The binder, a 118-residue nanobody, covered a surface of short strands and loops on a hexapeptide-repeat transferase from Desulfopila aestuarii, possibly one domain of the full protein. The target's strands presented hydrophobic Val10, Val27, Ile58 and Val90, while its loops supplied Met29 and charged residues including Arg14, Asp60, Lys61 and Asp88.

Target sequence: MADVEVRGAVIGLRSVIGAGTTINDSVLMGNDYYGTENNDGKRIPPGIGRNCHIEKAIIDKNVSIGDNCYVSPEGKTDGDFSLFCIRDGVIVIPKGTIIAAGTTL

Starting nanobody: EVQLVESGGGLVQPGGSLRLSCTASGMTSSLNLMGWYRQAPGNQRELAATILGGGSTDYADSVKGRFTISRDKNTVYLQMNSLKPEDTAVYYCHLLELSARVGLQQYWGQGTQVTVSS

A model of the two together, with the target as the first chain:
């Protein structure tokens, strides 16, 4: 898909990445399925939205990241946070995690 | 220096089984992914199975349900059941390490031949 920039990253199977997103020095495990809304329309499908920046991250399976998110360990120390952890200066986002659009981690 | 030592390839009849193993030494990061890629003659190298240090696994659709990847520390295993002639390929052990200092580093084994023929 046009306008996705990837440098030093491994993109797993069935990954969905929106236009304008950059991914550097990261591993995406991919997805078990392509995302769809559930019957109530409230679930964000697995995949990475448009115009995100992702660096120094391991993104586990079936993670949903909305549009305009910033994912970087910069400025943070190792530790546990509510939606992710940082180990050896790398953000690890657990499987199934949902990151709302416009989030800076 | 990272080194990957593979074993377990060979010749087997359709419907048979093989178990591949690969031991990594010299790793510098606990944040790593191990797995197996395969390459048949005339084709690009493709992912067969992968496993994250925390246990998450993924499989190519063509092997799902027949292959099982597992891991014990620095050794990764690929149990290949119900083998088909289409599984004939050179299988490569793959290690990905990610660290803030050096970023993403990839390492490959020398490959082991798997041949499935009657």

Numbering runs sequentially along each chain, without an antibody scheme. Initially, binder leucines in CDR1 (31, 33), CDR2 (52) and CDR3 (96, 98, 104) lay over the hydrophobic patch, while binder residues 56 to 59 made polar contacts with target Arg14, Asp60 and Lys61. All structures and binding effects were computed rather than measured, and may be mistaken.

## Round 1: S30T, L98I, G103L

Variant S30T/L98I/G103L was predicted to behave as a compromised binder relative to the starting design, which stayed the lead. Binder Leu98 had rested against target Asp25, Ile58 and Val90, whereas Ser30 and Gly103 had made little or no contact. The variant could not be placed reliably. Altered branching at 98 may have spoiled the fit, but that swap was not isolated.

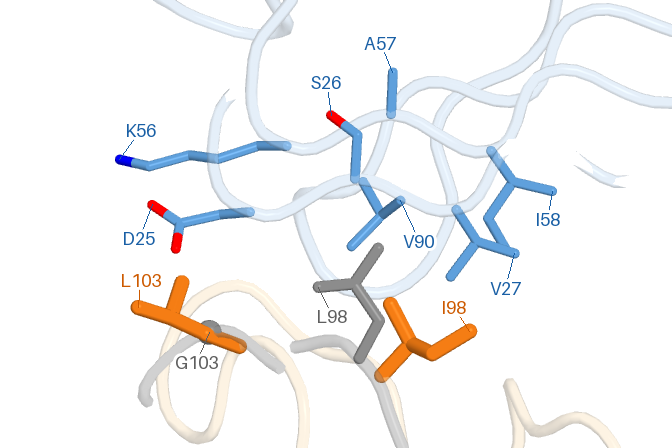
L98I and G103L near target Asp25, Ile58 and Val90, with old side chains gray, new ones orange and target residues blue. Dashes in these pictures mark polar contacts in a single prediction; the text counts only contacts that most of the models share.

## Round 2: S30R, T50W

The S30R/T50W variant seemed, by prediction, to bind more strongly, and became the current lead. Binder Ser30 and Thr50 had only grazed the surface. Arg30 now formed a salt bridge with target Asp88, and Trp50 spread over target Val10, Gly12 and Met29. Binder Leu104 also reached target Val10. The charge pairing, the broad ring or both may have helped.

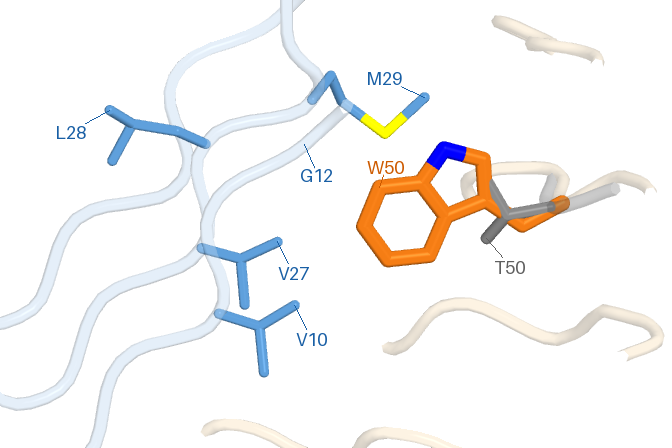
T50W beside target Val10, Gly12 and Met29.

## Round 3: L31I, L98R

The L31I/L98R variant showed far poorer predicted binding and was dropped. Binder Leu31 and Leu98 had jointly covered target Ile58 and Val90, and no dependable arrangement emerged without them. Burying arginine's charge on that patch was plausibly costly, although L31I may have contributed.

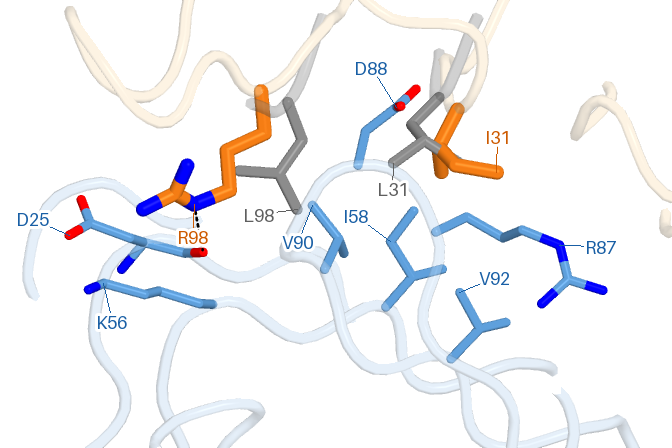
L98R and L31I around target Ile58, Arg87 and Val90.

## Round 4: L52K, L104M

Variant L52K/L104M was modelled as a severely compromised binder and was not kept. Binder Met104 preserved leucine's contacts with target Gly8, Ala9 and Val10. Binder Lys52 stayed on target Met29 but exchanged Ile58 for a salt bridge to Asp60, and binder Ala100 gained a backbone hydrogen bond to target Asp88. These polar gains perhaps failed to repay the cost of stripping water from lysine or ordering a flexible methionine.

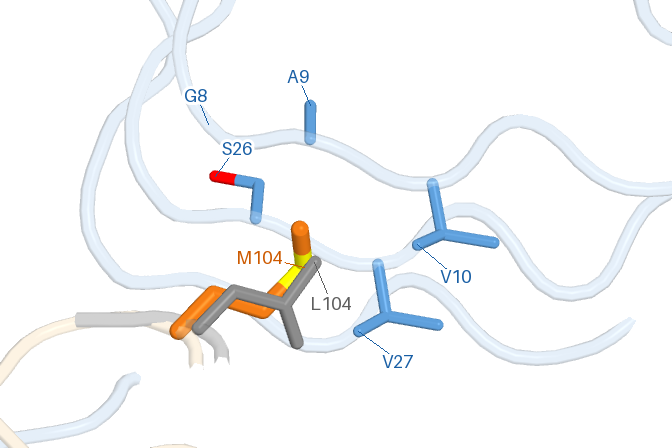
L104M beside target Gly8, Ala9 and Val10.

## Round 5: A100Y, L104Y

The A100Y/L104Y variant was expected to bind less strongly than the current lead and was set aside. Both binder tyrosines kept the earlier contacts. Tyr100 added packing against target Lys56 and Pro73 and a backbone hydrogen bond to Asp88, while Tyr104 extended to target Asp25. The contacts did not explain the decline.

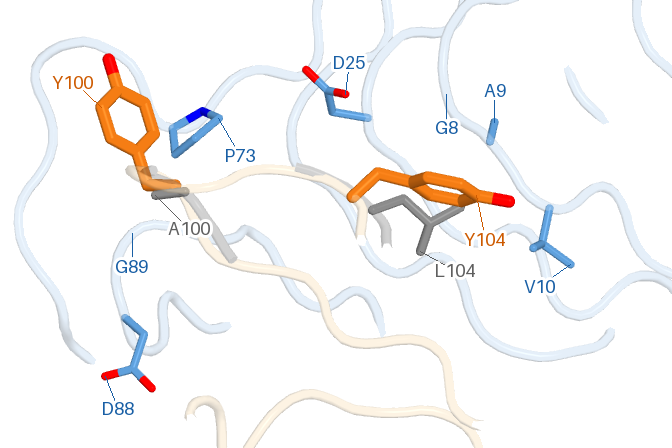
L104Y and A100Y with target Val10, Asp25, Pro73 and Asp88.

## Round 6: S29L, L33I, L96M

The S29L/L33I/L96M variant showed better computed binding and became the current lead. Binder Leu29 met target Asp88, where serine had made no lasting contact. Binder Ile33 retained target Val27 and Met29, and Met96 spanned target Val10 and Val27, where leucine had reached only Val10. Binder Leu31 lost target Arg87 and Val90, and Leu98 traded target Ile58 for Ser26. A better hydrophobic fit was plausible, but no single swap could be credited.

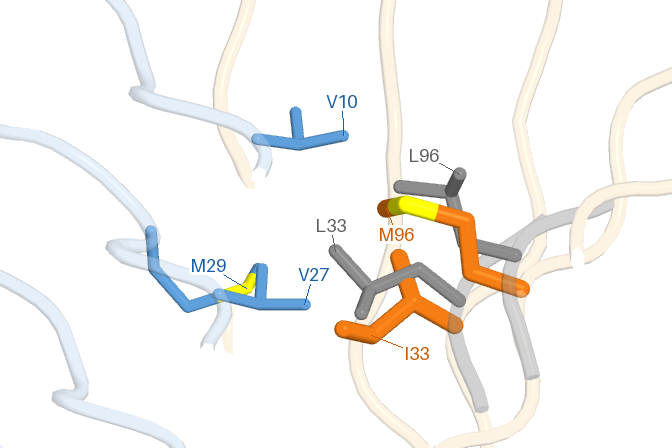
L33I and L96M over target Val10, Val27 and Met29.

## Round 7: I33W, L104I

Variant I33W/L104I behaved in the model as a badly compromised binder and was discarded. Binder Trp33 added target Ile58 to isoleucine's contacts, while Ile104 lost target Gly8. Among other shifts, binder Trp50 left target Gly12 and binder Leu52 left target Ile58, suggesting that the bulky ring crowded its neighbours.

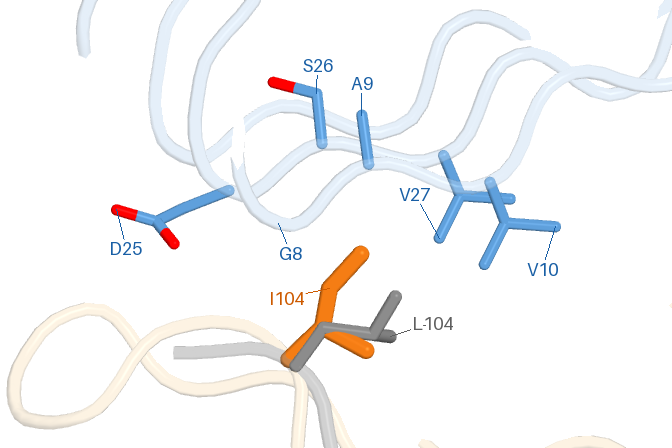
L104I beside target Gly8, Ala9, Val10 and Val27.

## Round 8: L52N, A100E

The L52N/A100E variant was predicted to bind about as strongly as the current lead, which was retained. Binder Asn52 kept target Met29, lost Ile58 and hydrogen-bonded to Asp60. Binder Glu100 kept target Gly89, leaned on Lys56 and formed a backbone hydrogen bond with Asp88. Gains and losses may have cancelled.

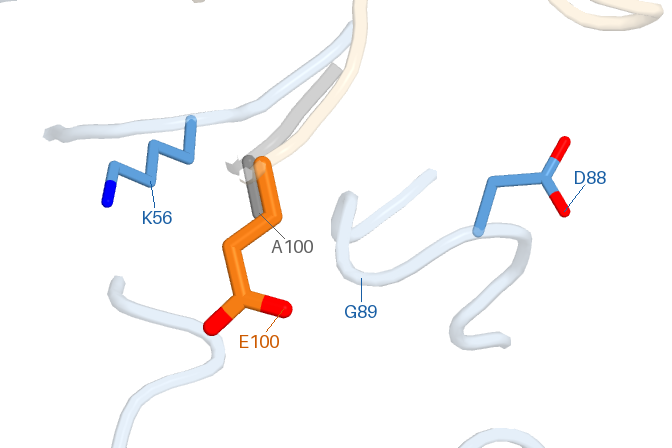
A100E with target Lys56, Asp88 and Gly89.

## Round 9: W50I

The W50I variant showed poorer predicted binding, so tryptophan stayed. Binder Ile50 held target Met29 but no longer reached Val10 or Gly12, and a new contact between binder Ile33 and target Ile58 did not compensate. This lone swap suggested that the broad, flat ring mattered, probably because glycine leaves room for it to lie close to the target backbone.

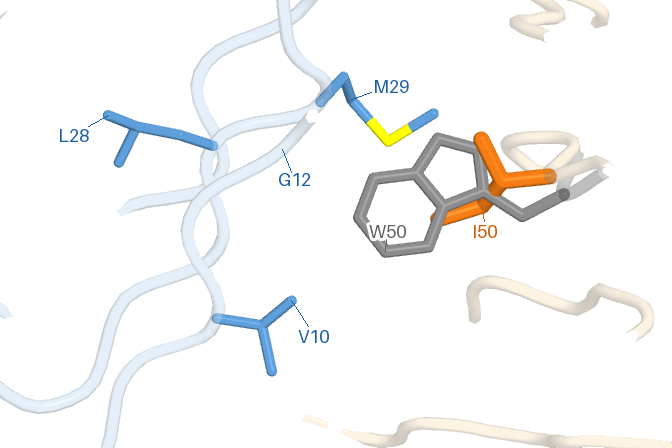
W50I beside target Val10, Gly12 and Met29.

## Round 10: I33M, Q106W

Variant I33M/Q106W was computed to be a much weaker binder and was rejected. Binder Trp106 settled against target Val10, which glutamine had only brushed, but Met33 lost target Val27. Among wider changes, binder Tyr59 lost its backbone hydrogen bond to target Arg14. Either swap might have unsettled the fit.

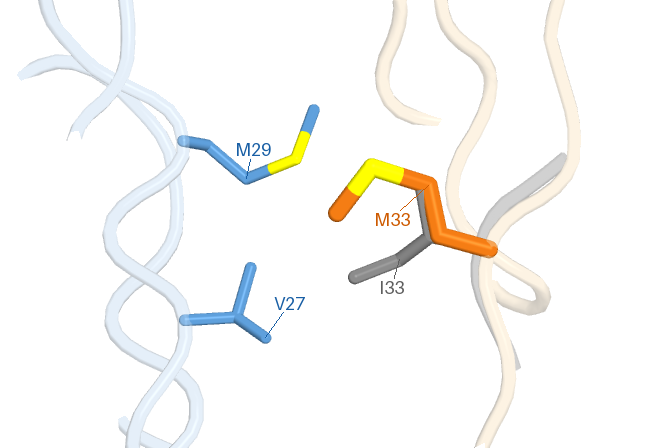
I33M beside target Val27 and Met29.

## Round 11: I33L, W50F, L98N

The I33L/W50F/L98N variant was expected to bind far less strongly than the current lead and was dropped. Binder Ile33 and Trp50 had covered the patch around target Met29, and Leu98 had touched target Asp25, Ser26, Ala57 and Val90. No trustworthy complex emerged. A smaller ring and a polar asparagine could each have reduced hydrophobic burial.

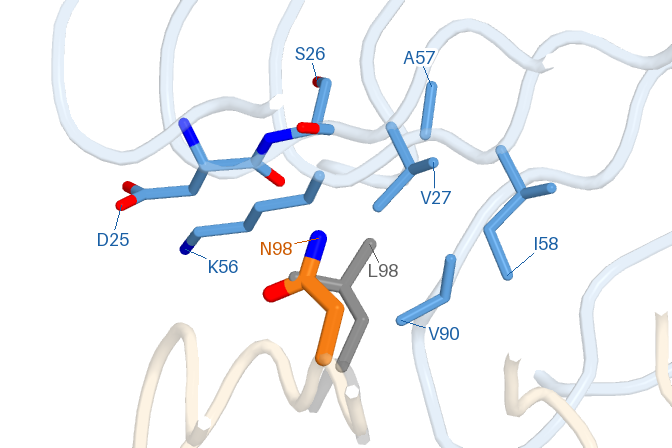
L98N, overlaid on the earlier design's pose, with target Asp25, Ser26, Ala57 and Val90.

## Round 12: S56H

The S56H variant showed far poorer modelled binding, and serine was retained. Binder Ser56 had hydrogen-bonded to target Asp60, whereas the histidine variant had no reliable placement. Because the swap came alone, it suggested that this site suited a small hydroxyl group and could not readily accommodate an imidazole ring.

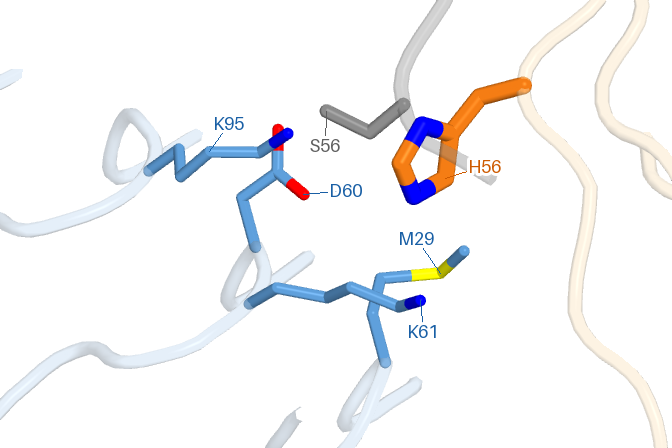
S56H near target Asp60 and Lys61.

## Round 13: L52K, D58E, G103T

Variant L52K/D58E/G103T was predicted to be heavily compromised and was not carried forward. Binder Leu52 had covered target Met29 and Ile58, binder Asp58 had formed salt bridges with target Arg14 and Lys61, and binder Gly103 had skimmed target Asp25. The new contacts were too uncertain to read. Lys52 again accompanied a large decline, though the longer glutamate or the threonine could also have been responsible.

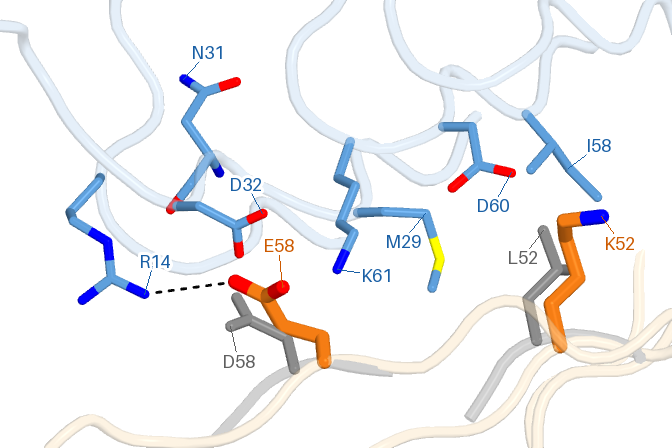
D58E and L52K among target Arg14, Met29, Asp60 and Lys61.

## Round 14: L29I, I33L, T57L

The L29I/I33L/T57L variant seemed in the model to bind less strongly, leaving the lead unchanged. Binder Leu57 kept the backbone hydrogen bond to target Lys61, but Ile29 scarcely reached target Asp88. Binder Leu33 lost target Val27, and Leu52 lost target Met29. Looser packing was a likely cause, although Leu33 had reached Val27 in earlier designs.

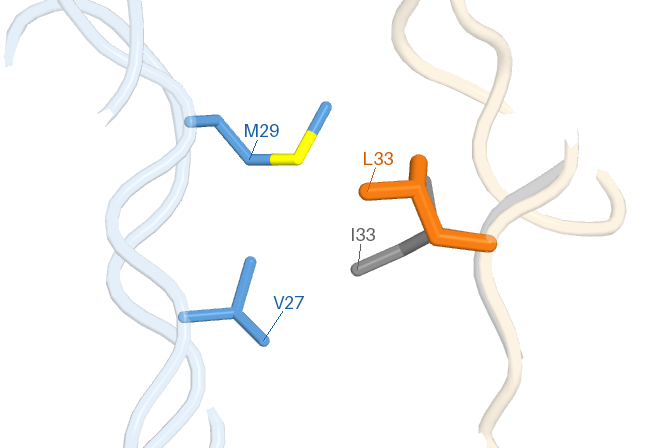
I33L next to target Val27 and Met29.

## Round 15: S99M

The S99M variant showed better predicted binding and became the current lead. Binder Ser99 had lightly touched target Asp88 and Val90, whereas Met99 made no persistent target contact. Its neighbour Leu98, however, gained target Lys56 and Ile58. The benefit may therefore have been indirect, arising from how CDR3 sat.

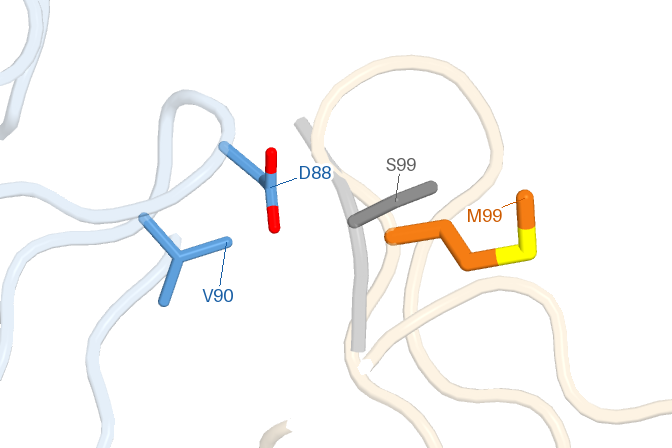
S99M near target Asp88 and Val90.

## Round 16: L52I

Variant L52I was modelled as a compromised binder, and leucine stayed. Binder Leu52 had lain against target Met29, Ile58 and Asp60, while isoleucine reached only Met29. Binder Asp58 also lost its salt bridge to target Lys61. Branching closer to the backbone apparently fitted less well, despite the similar size and hydrophobicity.

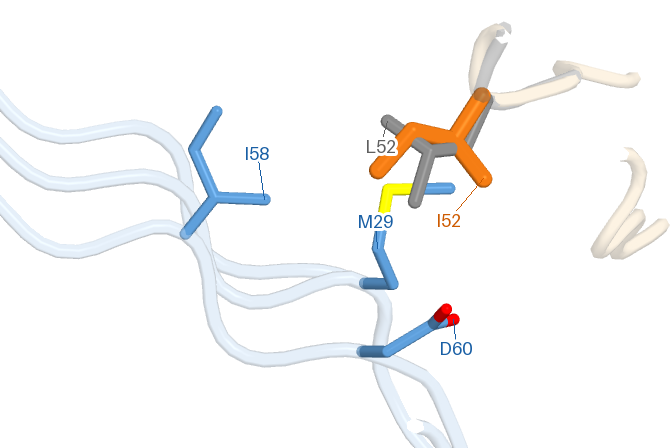
L52I with target Met29, Ile58 and Asp60.

## Round 17: L52Y, G53S

The L52Y/G53S variant was expected to bind about as strongly as the current lead and did not replace it. Binder Tyr52 reproduced leucine's contacts with target Met29, Ile58 and Asp60, which may explain the tie, and Ser53, like glycine, made no stable contact. Elsewhere, binder Leu31 gained target Arg87, while Leu29 and Leu98 lost target Asp88 and Ile58, respectively.

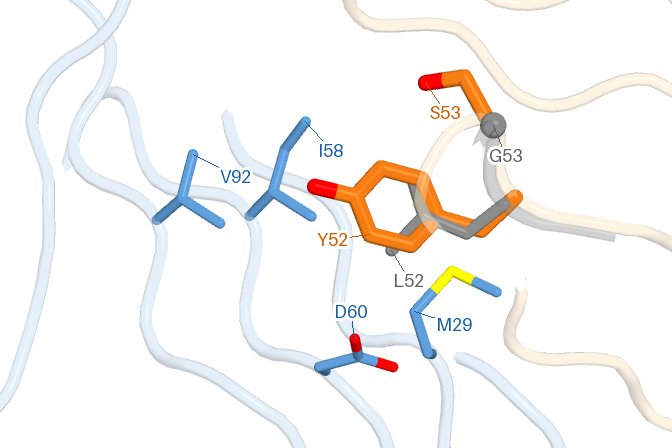
L52Y and G53S near target Met29, Ile58, Asp60 and Val92.

## Round 18: A100D, Q106I

The A100D/Q106I variant showed far poorer computed binding and was discarded. Binder Asp100 replaced a backbone hydrogen bond to target Lys56 with a salt bridge, and Ile106, like glutamine, only grazed target Val10. Binder Met96 lost target Val27 and Leu98 lost target Ile58, so reduced hydrophobic contact may have outweighed the new charge pair.

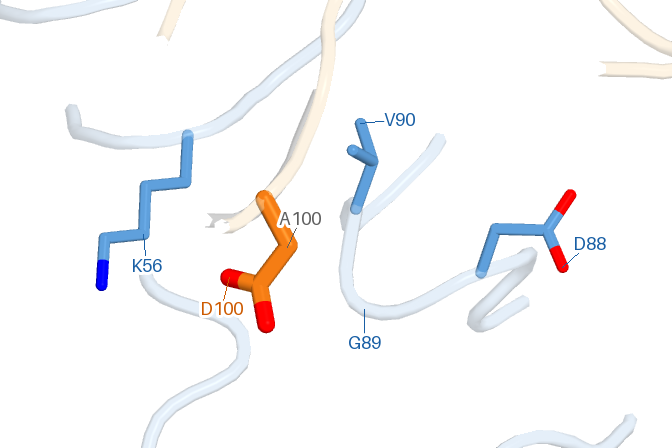
A100D with target Lys56, Asp88, Gly89 and Val90.

## The resulting design

The best design came from round 15 and carried S29L, S30R, L33I, T50W, L96M and S99M. It was predicted to bind far better than the start, with a confidently modelled interface.

Final nanobody: EVQLVESGGGLVQPGGSLRLSCTASGMTLRLNIMGWYRQAPGNQRELAAWILGGGSTDYADSVKGRFTISRDKNTVYLQMNSLKPEDTAVYYCHLMELMARVGLQQYWGQGTQVTVSS

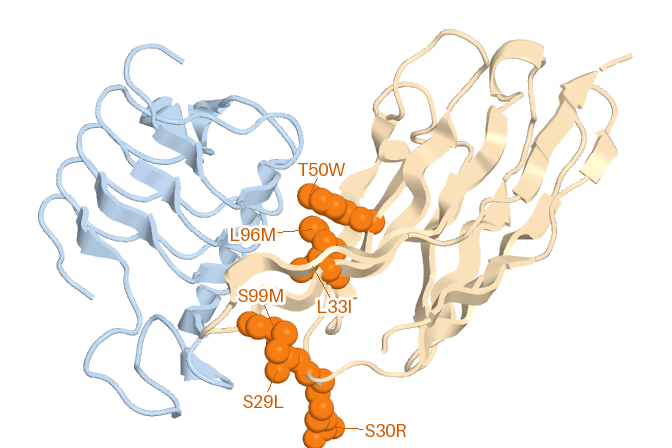
The whole final complex, with the target pale blue, the binder pale orange and side chains that differ from the start as orange spheres.

The predictions favored closely fitted hydrophobic side chains over the target's strands. On the binder, that meant tryptophan at 50 across target Val10, Gly12 and Met29, medium-sized Ile33, Met96 and Leu104 around target Val27, and Leu31 and Leu98 against target Ile58. Binder position 52 suited leucine, with tyrosine and asparagine tolerated alongside other swaps, and Met99 helped without steady contact. Binder Leu29 and Arg30 arrived only in combinations, and the Arg30 salt bridge was not among the final contacts.

At the polar edge, the favored binder kept a small Ser56 against target Asp60, Asp58 paired with target Arg14 and Lys61, and backbone hydrogen bonds from binder residues 57 and 59. The clearest swaps to avoid were histidine at 56 and isoleucine at 50 or 52. Combinations that replaced Leu98 or Leu104, or introduced Lys52, Trp33 or Met33, were also disfavored. Overall, the predictions favored preserving the hydrophobic fit over adding bulk or salt bridges at its expense.